# Fitting a minibinder to a STAS domain

How do you grip a surface that mixes grease, hydroxyl groups and charge? This site, on a STAS domain-containing protein from Streptomyces, sets methionines and leucines among serines, arginines and a few acidic residues. A binder has to cover the nonpolar parts while offering partners to any polar groups it takes away from water.

The target sequence: MWSHAVTGTRLVITLHEDPGIARRAQLAQDISALVRSHRPESVLVVLEDAAESSAALSAVLRAQRDLGMPMTVRAASVAVRRMLEMNGNDDLIVQARTGAAEDSAFTTAV

The starting design, a 67-residue helical minibinder: SEEEPAEVLRRGKKLWRLLMEMHANEGAKYSEEELREMRDEAEELARKNPLLEPLRDEVLKFIREVQ

Backbone model:
Amino acid sequence: MWSHAVTGTRLVITLHEDPGIARRAQLAQDISALVRSHRPESVLVVLEDAAESSAALSAVLRAQRDLGMPMTVRAASVAVRRMLEMNGNDDLIVQARTGAAEDSAFTTAV
Amino acid sequence: SEEEPAEVLRRGKKLWRLLMEMHANEGAKYSEEELREMRDEAEELARKNPLLEPLRDEVLKFIREVQ
Repeated sequence: MWSHAVTGTRLVITLHEDPGIARRAQLAQDISALVRSHRPESVLVVLEDAAESSAALSAVLRAQRDLGMPMTVRAASVAVRRMLEMNGNDDLIVQARTGAAEDSAFTTAV
Repeated sequence: SEEEPAEVLRRGKKLWRLLMEMHANEGAKYSEEELREMRDEAEELARKNPLLEPLRDEVLKFIREVQ
């Protein structure tokens, strides 16, 4: 479901697939446990296309809230990035994933 | 007819809040009536708003997964 790597003092967690409702809570706990184990100075969560789901977003947001530390989330979908930004959370930094295309949007473009 | 951008944004926030509340209650058993109400709300919020269809679809996906 996920993989991780440590680069310097940064923990990178890559989510490969949608956890669904059944594994949402476990995913949130796994993210939290990884961060607590590695004690990084910064955390980057990368959402692969299959992981850009409401369940995965809920898990990431839950983990960020429970950890209380800054996290960066990288996603390709504009809609996903807008939803994350709407939470009004200063500790959550949202970035476009490399090669991202504008395919749908929570915007005024229409 | 096309809606004002601000109204689309307000509907999107309501849909997102609905989704996050649904996930927060993951262990709850939902009655048939509750699932119908969730479906109806998501469909109404996305009515004539193609930009909101992905969010509506996430609500419908949730409903399929809990049934």

All structures here are computer models, and their effects on binding are predicted rather than measured. Each candidate adds mutations to the reference, the top-ranked binder up to that point, and replaces it only by ranking better.

## 1. L9K

Binder Leu9, in the first helix, has no consistent contact with the target. What happens when it becomes a charged lysine?

Prediction: A loss, so the starting design remains the reference. The model cannot place this candidate with confidence, and direct contacts do not explain why.

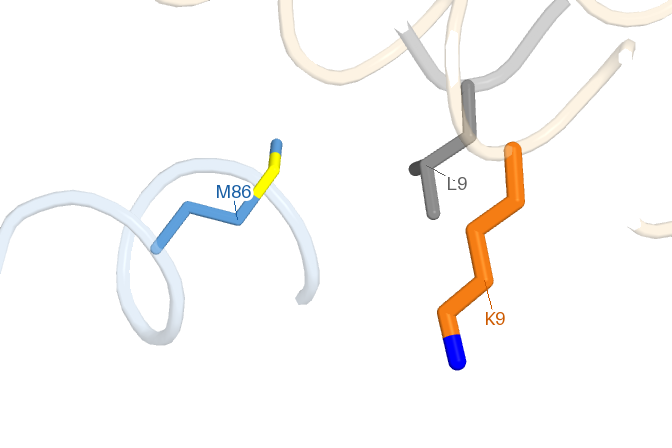
L9K near target Met86, with the old side chain in gray, the new one in orange and target residues in blue. These views use one predicted model apiece and draw its polar contacts as dashes; some don't hold up in repeat predictions, and the text doesn't count them.

## 2. L51V/K61H

In the binder's third helix, Leu51 grazes target Ala105 and Thr107, while Lys61 forms a salt bridge with target Asp18. How do valine and histidine compare?

Prediction: Far worse, with no reliable binding arrangement. Histidine is shorter than lysine and mostly neutral, so it probably forfeits the bridge, though either mutation could be responsible.

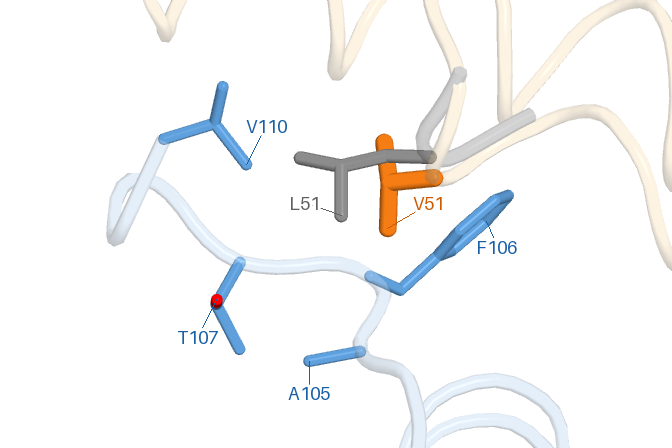
L51V overlaid on the reference pose, near target Ala105, Phe106 and Thr107.

## 3. L52P

Binder Leu52, also in the third helix, makes no lasting target contact. What does proline do here?

Prediction: The effect is strongly negative, and the complex becomes uncertain. Proline lacks a backbone amide hydrogen and may distort this helix.

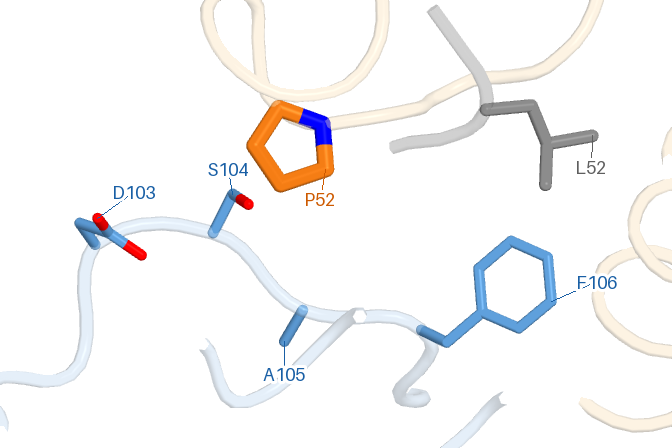
L52P overlaid on the reference pose, near target Asp103, Ala105 and Phe106.

## 4. K61Q

Binder Lys61 pairs with Asp18 in a target loop. Can polar, neutral glutamine take its place?

Prediction: A large loss, with no dependable pose. Both replacements tried here give up a full positive charge, which suggests that the salt bridge helps position the binder.

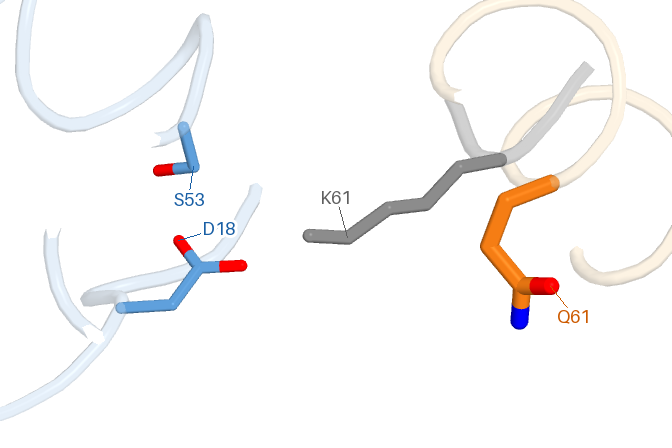
K61Q with target Asp18 and Ser53.

## 5. L51D

Binder Leu51 only brushes target Ala105 and Thr107. How does an acid fare in its place?

Prediction: A large gain, and L51D enters the reference. The binder shifts, and Asp51 forms a salt bridge with target Arg82. Binder Trp16 gains a hydrogen bond to the backbone of target Met83, while binder Met20 and Glu26 reach target Leu61 and Ala25, respectively. Trading a marginal nonpolar contact for a charge pair plausibly settles the whole interface.

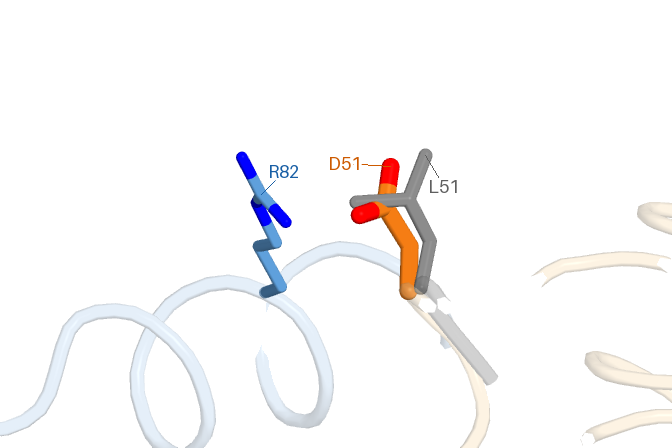
L51D and target Arg82, with the old binder overlaid on the new pose.

## 6. M20L/H23Y

In the binder's first helix, Met20 rests against target Ser54, Ser58 and Leu61. Binder His23 nestles among target Arg24, Ser54, Ala55 and Ser58, hydrogen-bonding to Ser54 and, through backbone, to Arg24. What do leucine and tyrosine make of these spots?

Prediction: This candidate ranks worse and is dropped. Leu20 trades target Leu61 for Met83 and Asn87, and Tyr23 lacks the Ser54 hydrogen bond. Binder Glu26 also loses its salt bridge to target Arg24, and binder Trp16 its bond to target Met83. Lost polar contacts may be the cost, but the two mutations cannot be separated.

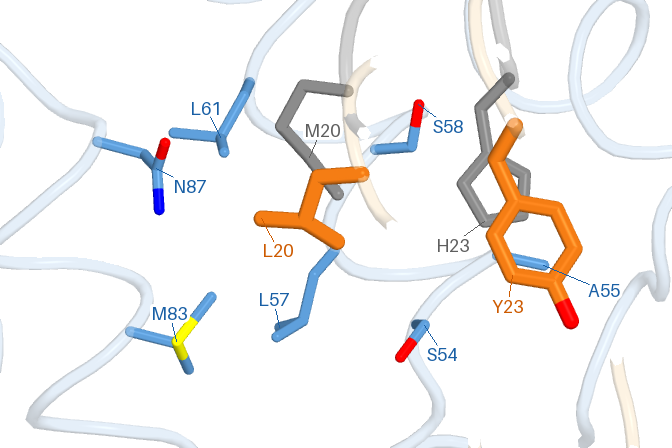
M20L/H23Y with target Ser54, Ala55, Ser58, Leu61 and Met83.

## 7. E58D

Binder Glu58, in the third helix, contacts target Ser53, Ser54 and Met83, hydrogen-bonding to both the side chain and backbone of Ser54. Does it matter if the acid is one carbon shorter?

Prediction: Yes, the effect is strongly negative. Asp58 keeps both hydrogen bonds but loses the other two neighbors. The pose shifts, and binder Trp16 loses its Met83 bond and Met86 contact on the target. Reach seems to matter, as the binder may have to move to satisfy a shorter side chain.

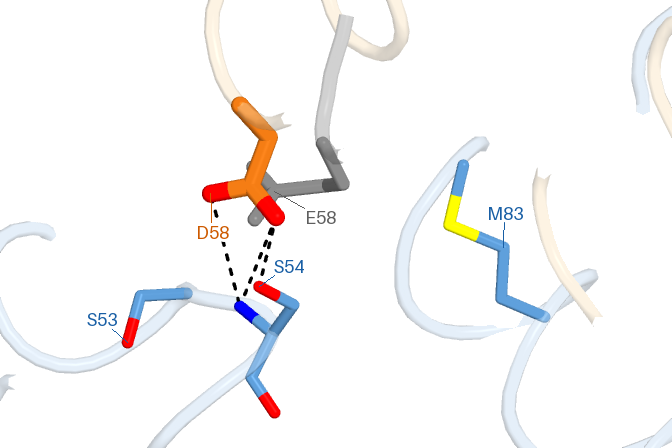
E58D with target Ser53, Ser54 and Met83.

## 8. K13M/E65M

Binder Lys13 lies against target Met86. Binder Glu65 touches target Ile21 and sits near the like charge of target Asp18. What if both become methionine?

Prediction: The candidate ranks far worse, with no trustworthy placement. Nonpolar neighbors would seem to suit methionine, so the contacts explain little, and neither mutation can be singled out.

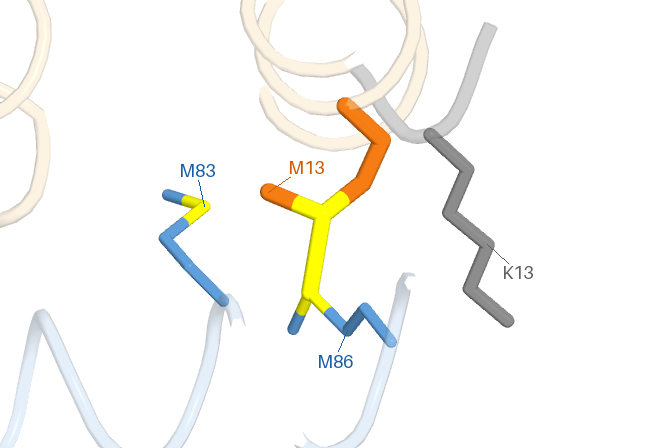
K13M with target Met83 and Met86.

## 9. H23N/A24E

Binder His23 hydrogen-bonds to target Ser54 and Arg24, while the adjacent Ala24 just skims target Arg24 and Ser58. How does an asparagine and glutamate pair perform?

Prediction: A large loss, with the binder's position unresolved. Asparagine may fill the space less well than histidine's ring, but this candidate alone cannot assign blame.

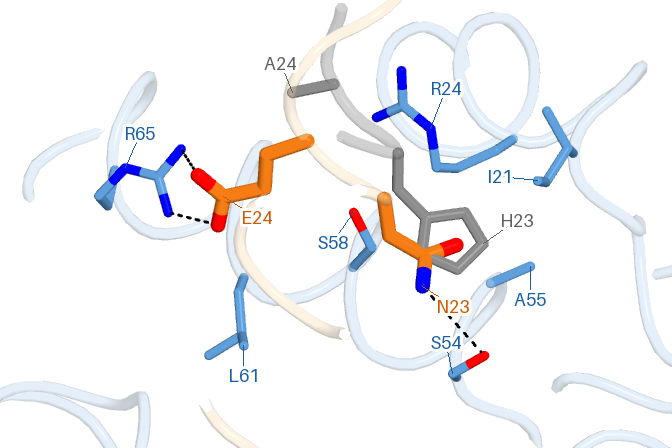
H23N/A24E with target Arg24, Ser54, Ser58 and Arg65.

## 10. L9I/F62Y

Binder Leu9 has no regular target partner, and binder Phe62 leans on target Ile21. What follows from two conservative swaps?

Prediction: A sharply negative effect, with no convincing complex. Tyrosine's hydroxyl may be unwelcome beside isoleucine, or the branched Ile9 may suit its helix poorly.

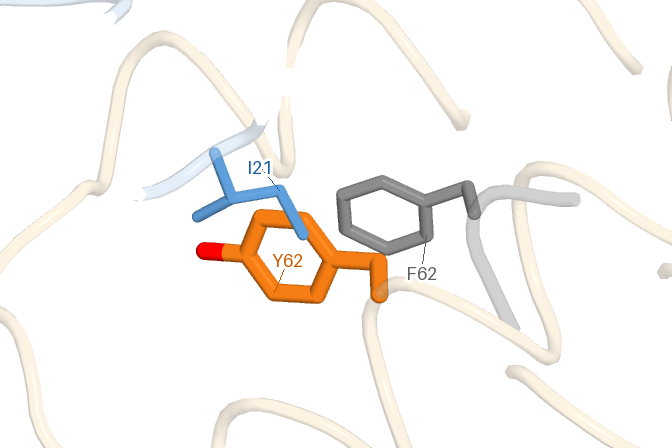
F62Y with target Ile21.

## 11. E26M

Glu26, in a binder loop, forms a salt bridge with target Arg24, and both touches target Ala25 and hydrogen-bonds to its backbone. Can methionine serve here?

Prediction: It ranks far worse, and the model finds no secure fit. Methionine has similar length but no carboxylate, so the missing polar interactions are the likely cause.

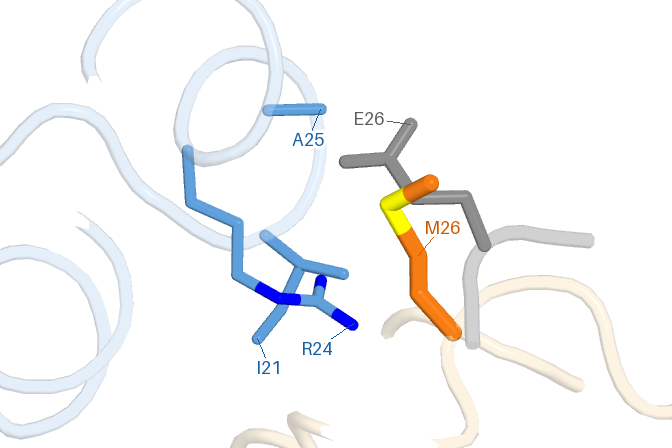
E26M with target Ile21, Arg24 and Ala25.

## 12. L19R

Binder Leu19, in the first helix, sits against target Ser54. What does a long, charged arginine bring?

Prediction: A large loss, with the binding mode left in doubt. Arginine may crowd this serine or bury an unpaired charge.

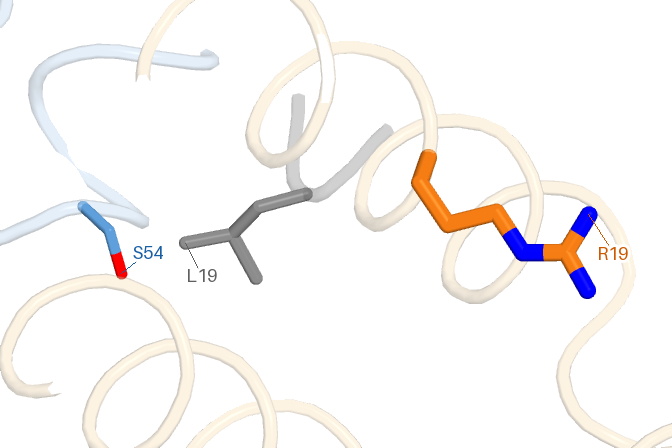
L19R overlaid on the reference pose, beside target Ser54.

## 13. A24E

Binder Ala24 makes only glancing contact with target Arg24 and Ser58. What does glutamate do on its own?

Prediction: The effect is positive, and A24E joins L51D in the reference. Glu24 forms a salt bridge with target Arg65, probably using a charge that alanine left unanswered. This also points to H23N, alone or in combination, as the trouble in candidate 9.

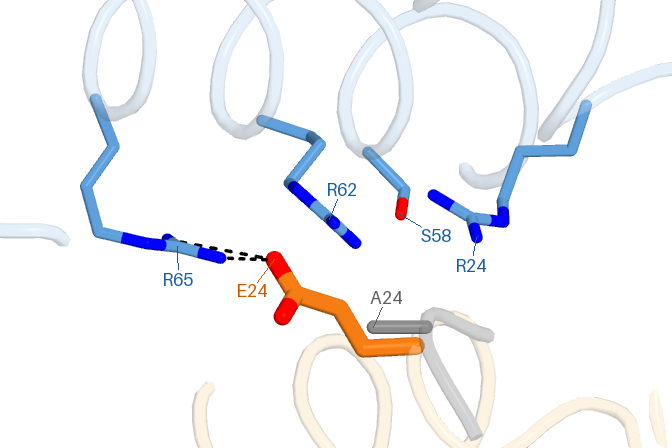
A24E with target Arg24, Ser58, Arg62 and Arg65.

## 14. E53R/E58Q

Binder Glu53 has no persistent target contact. Binder Glu58 now touches target Ser53 and Ser54, with two hydrogen bonds to the latter. What comes of replacing both acids?

Prediction: A gain, and both mutations carry forward. Gln58 keeps the hydrogen bonds and adds contact with target Met83, while Arg53 finds no partner. Binder Leu19 and Val66 pick up target Ser54 and Ile21, respectively. A neutral amide may sit more comfortably beside methionine, but the altered overall charge could also contribute, so neither mutation gets sole credit.

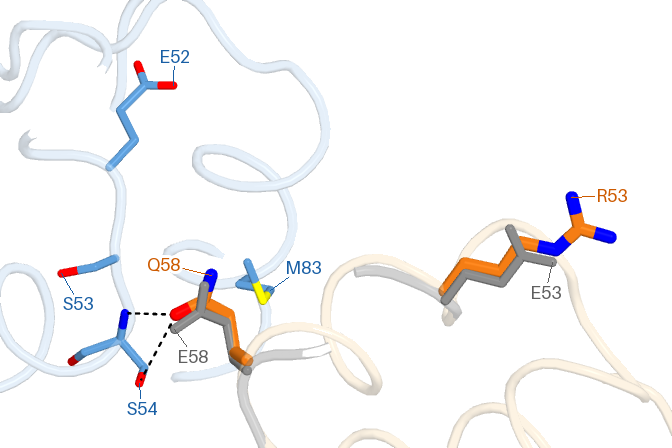
E53R/E58Q with target Glu52, Ser53, Ser54 and Met83.

## 15. Q58K

Binder Gln58 bonds twice to target Ser54 and touches target Ser53 and Met83. How does lysine compare?

Prediction: About level, so glutamine stays. Lys58 still touches target Ser54 and Met83, but hydrogen-bonds to the backbone of target Glu52 instead. One polar contact apparently compensates for the others.

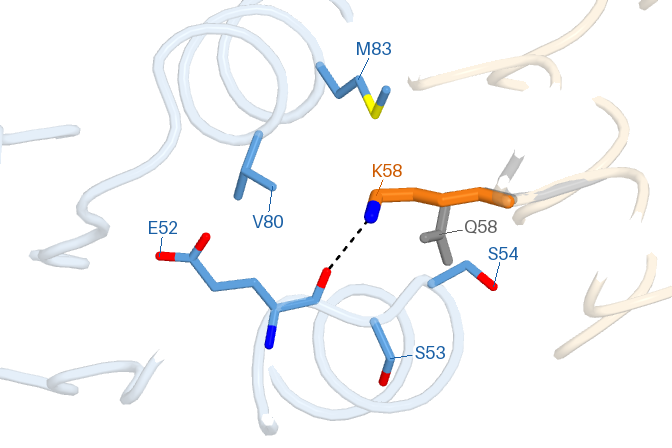
Q58K with target Glu52, Ser54 and Met83.

## 16. R17W/H23F

Binder Arg17 lightly brushes target Met86 and Asn87, while binder His23 retains its hydrogen bond to target Ser54. What do two nonpolar aromatics offer?

Prediction: A large loss. Trp17 only grazes target Asn87. Phe23 keeps histidine's neighbors and adds target Ile21, but cannot bond to Ser54, which binder Leu19 also stops touching. The missing bond is a plausible cause, although R17W may share responsibility.

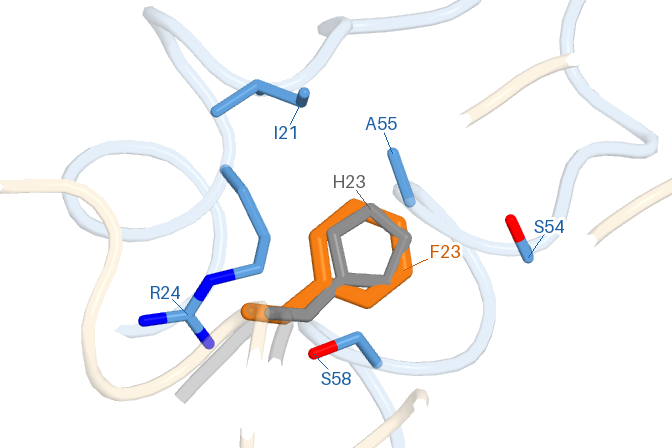
H23F with target Ile21, Arg24, Ser54, Ala55 and Ser58.

## 17. Q58R

Binder Gln58 contacts target Ser53, Ser54 and Met83. What changes with arginine?

Prediction: The ranking is essentially unchanged, and the reference stands. Arg58 touches target Met83 and bonds to the backbone of target Glu52, while binder Val66 loses target Ile21. Length seems more important than charge at this position.

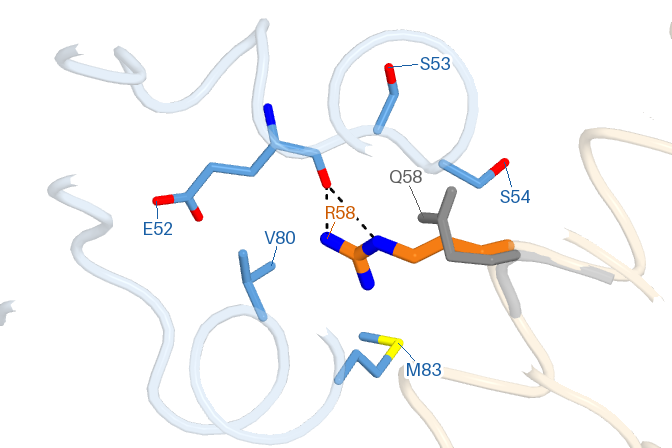
Q58R with target Glu52, Ser54 and Met83.

## What this target wants

The best design is candidate 14, carrying A24E/L51D/E53R/E58Q. It ranks far better than the start and has a confidently predicted interface.

Its sequence: SEEEPAEVLRRGKKLWRLLMEMHENEGAKYSEEELREMRDEAEELARKNPDLRPLRDQVLKFIREVQ

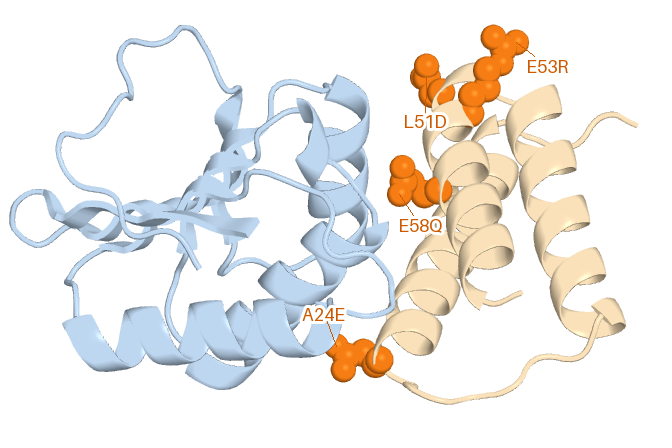
The final complex, with the target in pale blue, the binder in pale orange and side chains that differ from the start as orange spheres.

The predictions favor acids facing the target's arginines. Binder Asp51 pairs with Arg82, Glu26 with Arg24, and Glu24, in the final model, with Arg24, Arg62 and Arg65. Binder Lys61 supplies the positive charge for target Asp18.

Around target Ser54, they favor histidine at binder position 23, though its replacements always came with another mutation, along with leucine at 19 and a long polar side chain at 58, whether glutamine, lysine or arginine.

Nonpolar contact completes the modelled interface. Binder Trp16, never itself mutated, covers target Leu57, Met83 and Met86. Binder Met20 lies against target Ser54 and Ser58, and binder Phe62 and Val66 meet target Ile21.

On the binder, the predictions argue against removing the charge at 26 or 61, shortening 58, or placing arginine at 19, lysine at 9 or proline at 52. Those last two show that even positions without steady target contacts can carry a predicted cost.